Redesigning a Minibinder for a Bacterial Head-to-Tail Stopper

The surface covered by the binder comprised a short helix of the head-to-tail stopper, the strands beside it and a loop rich in threonine and aspartate. This bacterial target offered aromatic rings, small polar groups and charges of both signs to a helical minibinder of 91 residues.

Target sequence: MYVKRKDTGEELFRGPASSAKAFYGNGTRLLDRIVDTTDPDNPVEIQAGVLVELELCYEDTTPEKLLYLADTDWYVVREQETGKPMPVEVRARRSAIRVSL

Starting binder sequence: GLSKSEQLRRARRRARRYGLSPDEQKPVDFVFKQLINGDPNDPETVEEAKTSVKELKRFLSVKQFRLVKRQLKRLARDNGWTEILAFLESQ

Modelled complex:
């Protein structure tokens, strides 16, 4: 799995999907944050950082195609239970993955 | 030795003093869990943990990583992560 900044397209991380989700799964990151920990009992934030939006991208491999289906299965359940349709892009990608397996 | 849940509880309690944001605490907690619950004898698991430690070093400030590294070394020692412990000593 790889992670990009939405604003620049810069790749920030590439590695195991579990790590990508743990580090970047919230879809944002504070860049340039600085905390002074000189006194461990009184950490002080001296620079707040800038919030950047992220895109978590799946590799074009069978394990990550299956992972995408697993990660988006809840949309299928929600649509069946509530009638709220899944996002168009999710439906299209699920269909393309199923044809390609 | 301490139970897996007790190791995690103690590591989390100590880490509360490191000035981590919620977004920084999440990956720290993930790496704690890798070293507590993972198989230290599985080469794939060792490489995944190494990748996570390298990314954590890039993700945190130098001072924050130094503090978190103390906890990672303790967890690696207590759970038999010989290669991860050697890697952490070199950082």
């Amino acid at each position: 799995m790889y992670v990009k900044r939405k604003d620049t397209g810069e790749e920030l991380f590439r590695g195991p999907a579990s790590s990508a989700k743990a580090f970047y799964g919230n879809g944002t990151r504070l860049l340039d944050r600085i905390v002074d920990t000189t006194d461990p009992d009184n950490p002080v934030e001296i620079q707040a950082g800038v919030l950047v939006e992220l895109e978590l991208c799946y590799e074009d491999t069978t394990p990550e195609k299956l992972l995408y289906l697993a990660d988006t299965d809840w949309y299928v359940v929600r649509e069946q239970e509530t009638g709220k349709p899944m996002p168009v892009e999710v439906r299209a990608r699920r269909s393309a993955i199923r044809v390609s397996l | 030795g301490l139970s897996k849940s007790e190791q995690l509880r103690r590591a989390r309690r100590r880490a509360r003093r490191y000035g981590l944001s919620p977004d920084e605490q999440k990956p720290v907690d993930f790496v704690f869990k890798q070293l507590i619950n993972g198989d230290p004898n599985d080469p794939e698991t060792v490489e995944e943990a190494k990748t996570s430690v390298k990314e954590l070093k890039r993700f945190l400030s130098v001072k924050q990583f130094r503090l978190v590294k103390r906890q990672l070394k303790r967890l690696a020692r207590d759970n038999g992560w010989t290669e991860i412990l050697a890697f952490l000593e070199s950082q």

Structures and binding effects were all estimated by a computer model rather than measured. At the start, binder helices 2 and 3 lay against the target around S19, F23 and Y24, while helices 1 and 4 reached toward its loop at T37 and D41. Every change below refers to the binder and was made on the best design so far.

The first design introduced S52D in helix 3, and predicted binding was stronger. Serine had formed a hydrogen bond with target S19. Aspartate preserved that bond and also rested against target F23, suggesting that the slightly larger polar side chain filled the site better. D52 was carried forward.

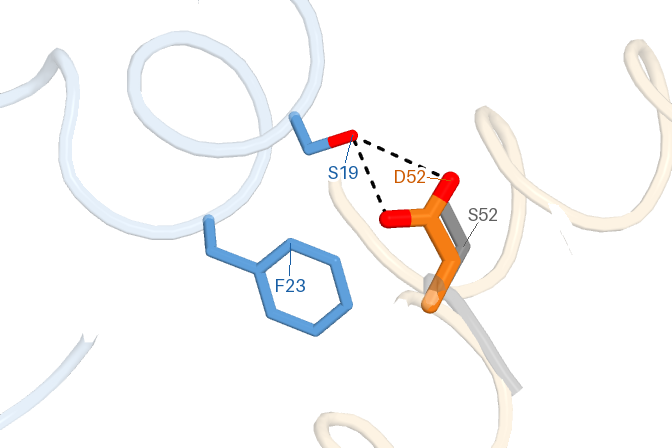
S52D beside target S19 and F23, with the old side chain in gray, the new one in orange and target residues in blue. These views use one predicted model apiece and draw its polar contacts as dashes; the text goes by what most predictions agree on, which may be fewer bonds.

The pair E55D/L56F, also in helix 3, was predicted to be strongly deleterious. E55 had lain against target F13, F23 and Y24 and made a hydrogen bond to Y24, while L56 touched F23. The variant could not be placed reliably on the target. Aspartate may have been too short or phenylalanine too bulky, but the two effects could not be separated.

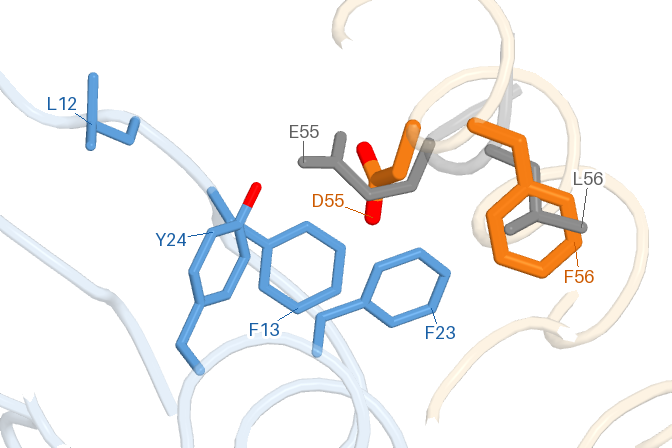
E55D/L56F laid onto the earlier design's pose, with target L12, F13, F23 and Y24.

With E48Q/T51I in the same helix, predicted affinity rose. Q48 maintained the glutamate's contact with target P16 and added hydrogen bonds to target S18 and S19, plausibly because an amide can donate as well as accept them. I51 met target F13 as threonine had, but offered the ring a wholly nonpolar surface. Either change could have contributed, and both joined D52 in the best design so far.

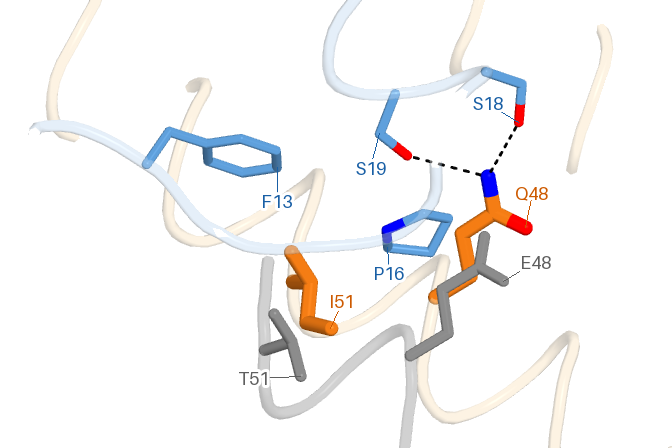
E48Q/T51I with target F13, P16, S18 and S19.

Predicted binding became much weaker with F30S/E55M, and no dependable binding arrangement emerged. F30, in helix 2, had covered target S18, S19 and A22, an area that serine is too small to span. Methionine at position 55 offered length but lacked the carboxylate that had bonded to target Y24. Either loss could have mattered.

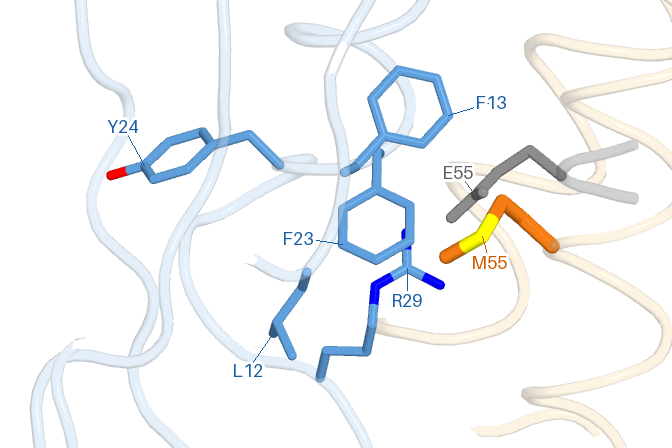
E55M with target L12, F13, F23, Y24 and R29.

The design carrying D23E/R58E was predicted to bind far more weakly. D23 in helix 2 had made a hydrogen bond to target N26, and R58 in helix 3 another to the backbone of target L12. The first change lengthened a side chain, while the second reversed a charge and removed a hydrogen bond donor. The model was unsure where this variant sat, so the responsible change remained unknown.

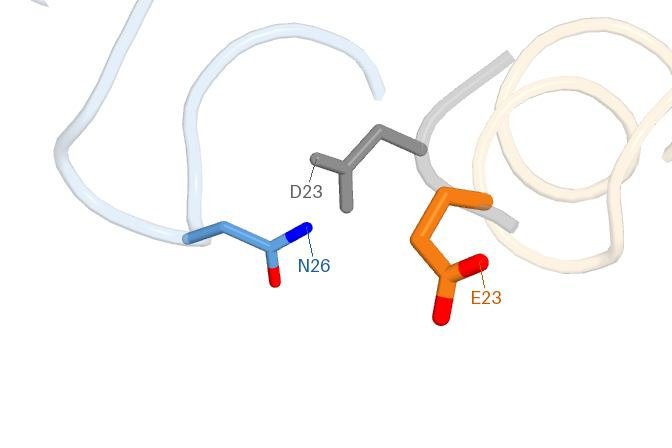
D23E laid onto the earlier design's pose, with target N26.

For Q48L/F59Q, both in helix 3, the predicted effect was strongly negative. Leucine still touched target P16 but could not form the glutamine's hydrogen bonds to target S18 and S19. Q59 stayed against target F23 and bonded to Y24, but gave up the phenylalanine's contact with R29. The binder shifted, separating its F30, I51 and E55 from target S19, F13 and Y24, respectively.

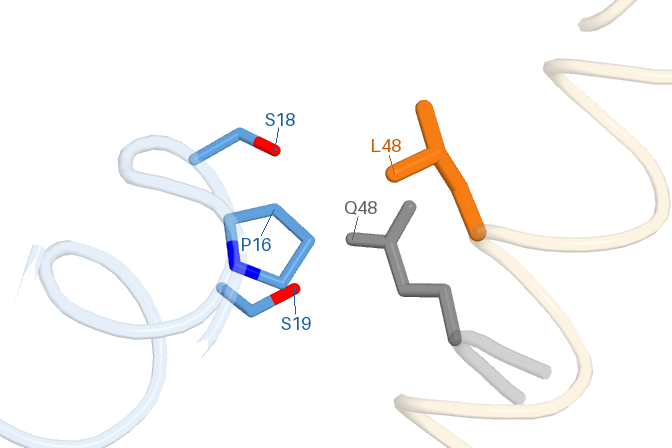
Q48L with target P16, S18 and S19.

The single change L56W caused predicted affinity to fall sharply. Leucine had nestled against target F23, whereas the tryptophan variant had no trustworthy placement. Both residues are hydrophobic, so size and shape were the likelier problem. Limited room here would also fit the earlier result with E55D/L56F.

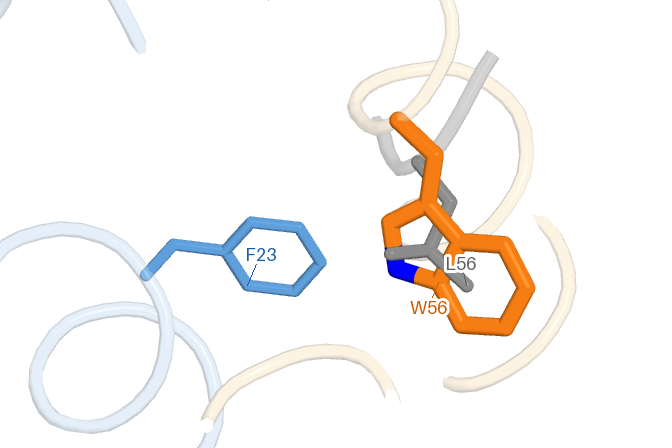
L56W laid onto the earlier design's pose, with target F23.

In helix 4, K63Q/R66E was predicted to be beneficial. K63 had only grazed target D41, but Q63 settled against target D36 and made hydrogen bonds to T37 and to the backbone of T37 and T38. E66 gave up the arginine's salt bridge with target D41 and found no lasting partner. Meanwhile, binder R17 regained its starting salt bridge with D41, and binder G19 and E24 made contacts with target R33. A neutral amide appeared to suit this loop, although its contribution was not isolated. Both changes entered the best design so far.

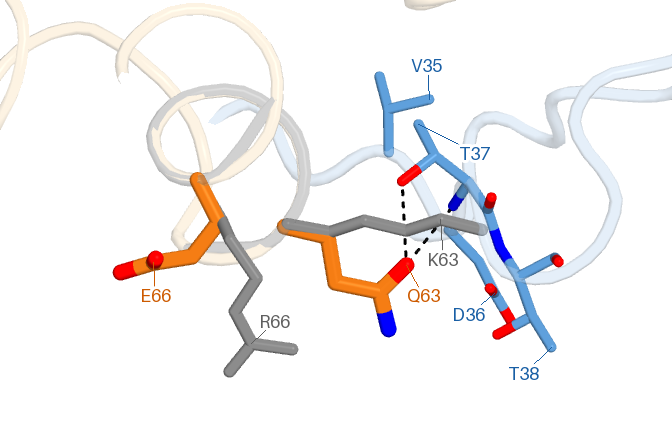
K63Q/R66E with target V35, D36, T37 and T38, the old binder laid onto the new pose.

S21D, in the binder loop between helices 1 and 2, weakened predicted binding. Serine had brushed target R33, but aspartate formed no persistent contact, despite the opposite charge nearby. The salt bridge between binder R17 and target D41 also disappeared. The local contacts did not explain that indirect loss.

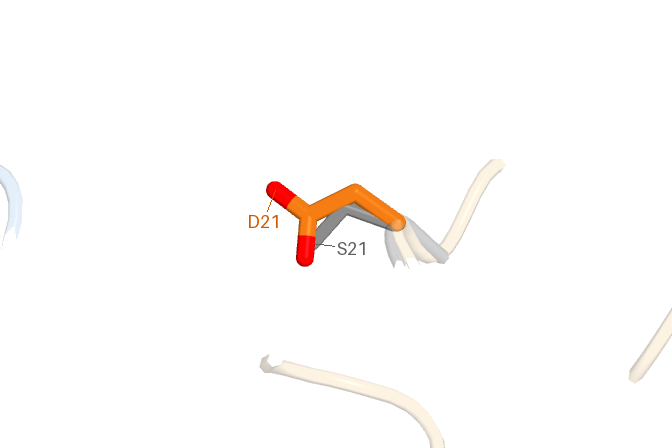
S21D with the old binder laid onto the new pose and no target residue close enough to be drawn.

Predicted affinity fell with R17L in helix 1. In place of the arginine's salt bridge with target D41, leucine made only glancing contact with target P40, D41 and P43. Binder S61 also lost its hold on target I34 and V35, and binder Q63 lost its bond to the T38 backbone. The charge pair may therefore have helped position the binder along this whole stretch.

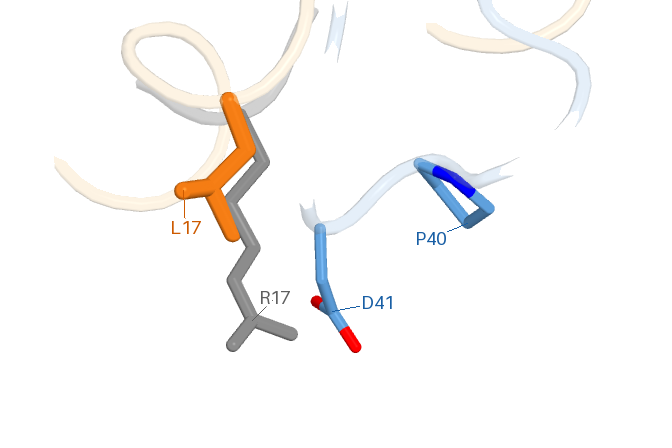
R17L with target P40 and D41.

E55P was predicted to be highly deleterious. Proline retained contact with target F13 but lost F23 and Y24, including the hydrogen bond. Binder K26 left target K21 and A22, and binder F30 traded target S18 for F23. Binder R58 gained a salt bridge with target E10 but approached the like charge of target R5. Because proline lacks a backbone NH, distortion of helix 3 may have compounded the loss of glutamate.

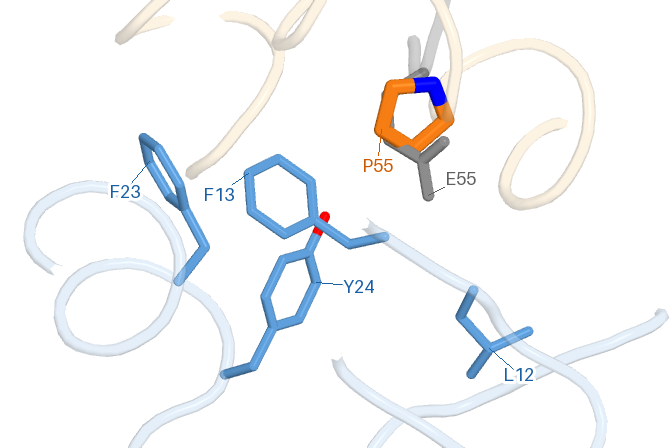
E55P with target L12, F13, F23 and Y24.

The combination R58N/Q63K gave much weaker predicted binding. The shorter N58 lost the bond to the backbone of target L12 and merely skimmed target R29. Restoring lysine at position 63 removed the contacts with target D36, T37 and T38. The binder moved, and its R17, G19 and E24 lost contacts with target D41 and R33. This agreed with a useful role for Q63, though the change at 58 could also have been responsible.

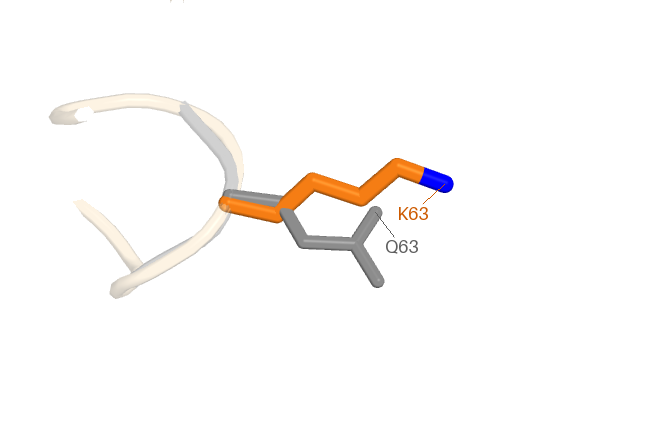
Q63K with the old binder laid onto the new pose and no target residue close enough to be drawn.

With K26L/E55W, predicted affinity dropped steeply and the binder's position became uncertain. K26 in helix 2 had touched target A22 and donated a hydrogen bond to the backbone of target K21, which a leucine side chain cannot do. Tryptophan put a large ring where glutamate had fitted among target F13, F23 and Y24. Aromatic neighbors thus did not guarantee a place for another ring, although neither change was tested alone.

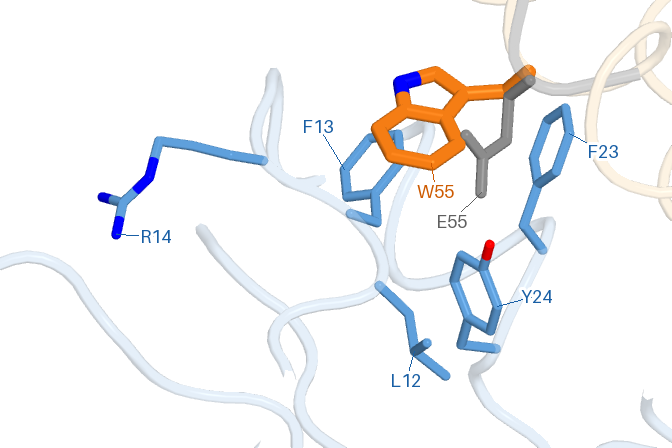
E55W with target L12, F13, R14, F23 and Y24.

The predicted effect of Q48Y/D52L was large and negative. Y48 bonded to target S18 but lost P16 and S19, while L52 touched target F23 without bonding to S19. Binder F59 gained a backbone hydrogen bond to target R29, but binder E24 and K26 lost contacts. Together the changes deprived target S19 of its bonds to both positions, a plausible cost of placing bulkier, less polar groups there.

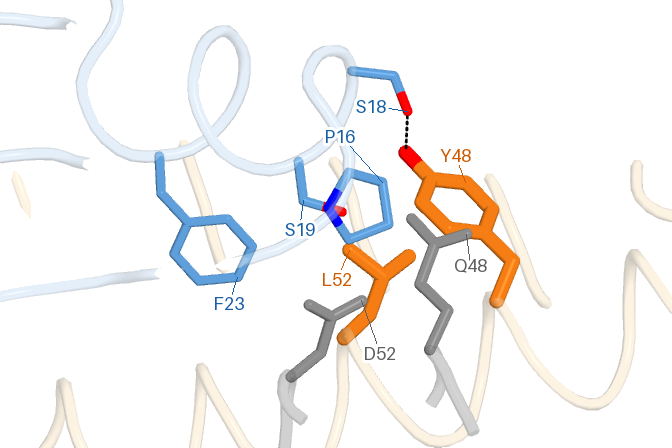
Q48Y/D52L with target P16, S18, S19 and F23.

L56E/S61Y was likewise predicted to bind much more weakly, with no convincing model of the complex. The first change put a charge where leucine had met target F23. The second enlarged S61, which sat in the loop between helices 3 and 4, touching target I34 and bonding to the V35 backbone. Burial of a carboxylate, crowding by tyrosine or both could have disrupted the fit.

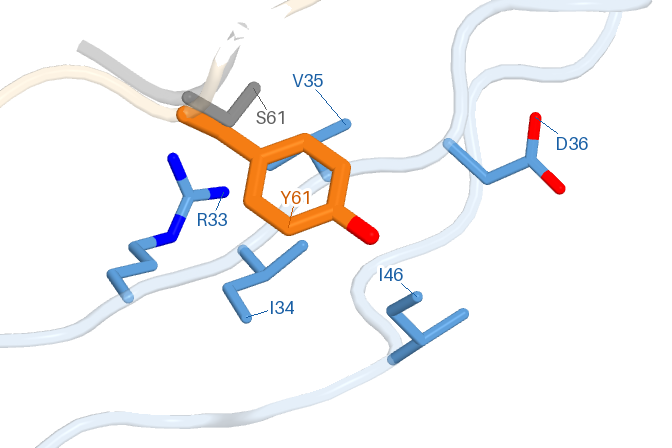
S61Y laid onto the earlier design's pose, with target R33, I34, V35, D36 and I46.

On its own, F59S was predicted to be deleterious. Phenylalanine had lain against target F23, Y24 and R29, whereas serine offered only a hydrogen bond to R29. Binder R58 lost its bond to target L12, and binder Q63 some of its bonds to the target loop. A polar contact apparently could not replace the ring's broad surface.

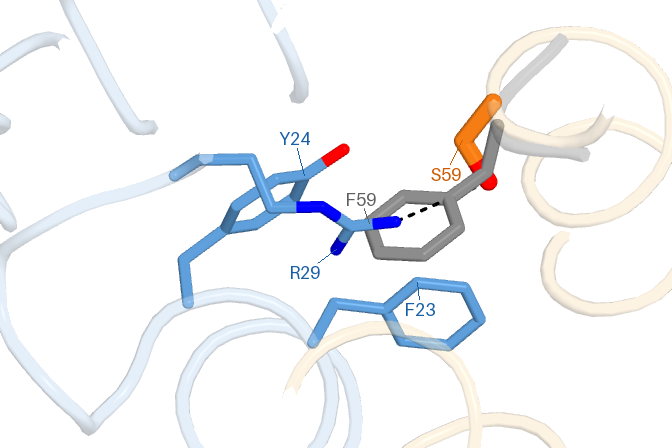
F59S with target F23, Y24 and R29.

Predicted binding was also weaker with F59H. Histidine touched target Y24 and R29 and formed hydrogen bonds with both, but no longer met target F23. Binder E24 also lost its close packing with target R33. Considered alongside serine and glutamine at this position, histidine suggested that a large nonpolar ring was worth more than added hydrogen bonds.

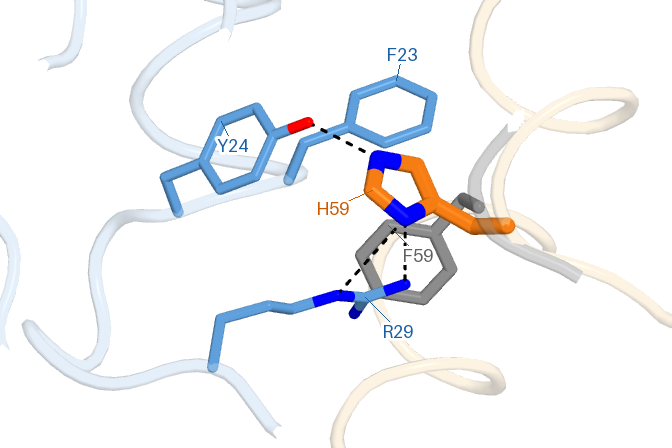
F59H with target F23, Y24 and R29.

D52Q/S61W lowered predicted affinity greatly. Q52 retained the hydrogen bond to target S19 but lost contact with F23. W61 leaned against target R33 and V35, sacrificing the serine's I34 contact and backbone bond. Binder Q63 gained packing against target T37, but binder R17, E24 and K26 all lost interactions. As with tyrosine, bulk at position 61 may have displaced the binder, though the accompanying change left this uncertain.

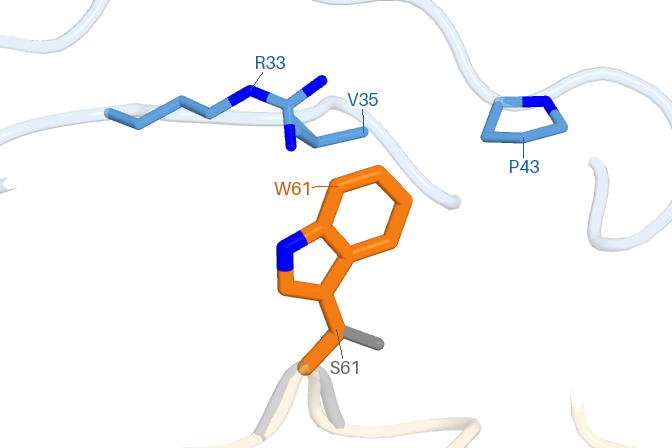
S61W with target R33, V35 and P43, the old binder laid onto the new pose.

The best design overall carried E48Q/T51I/S52D/K63Q/R66E. It was predicted to bind far more tightly than the starting design, and its interface was modelled with confidence.

Final binder sequence: GLSKSEQLRRARRRARRYGLSPDEQKPVDFVFKQLINGDPNDPETVEQAKIDVKELKRFLSVQQFELVKRQLKRLARDNGWTEILAFLESQ

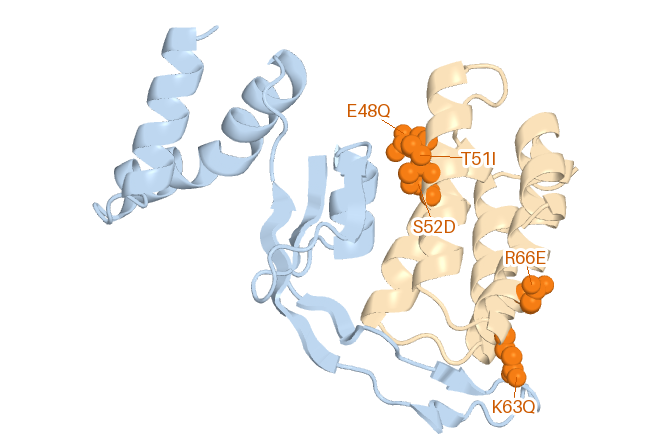
The whole final complex, with the target in pale blue, the binder in pale orange and side chains that differ from the start as orange spheres.

The predictions favored a binder that covered the target's F13, F23 and Y24 with closely fitted side chains. Binder L56 and F59 supplied nonpolar surface, and E55 combined a long side chain with a hydrogen bond to target Y24. Binder I51 met target F13 and P16, while P27 and F30 covered the target helix. Beside this core, target S18 and S19 were best served by modest polar groups, with glutamine at binder position 48 and aspartate at 52.

At the edges, the predictions favored arginine at binder position 17 opposite target D41, a small serine at 61 beside the target strand, and glutamine at 63 along target T37 and T38. Binder K26 and R58 supplied donors to the target backbone, although their value, like that of positions 30, 61 and 63, was inferred only from paired changes. Single changes argued most directly against proline at 55, tryptophan at 56, serine or histidine at 59, leucine at 17 and aspartate at 21. Paired changes also cautioned against other replacements of E55 and bulky rings at 48 or 61. New hydrogen bonds or added bulk were not predicted to pay when they came at the expense of the existing fit.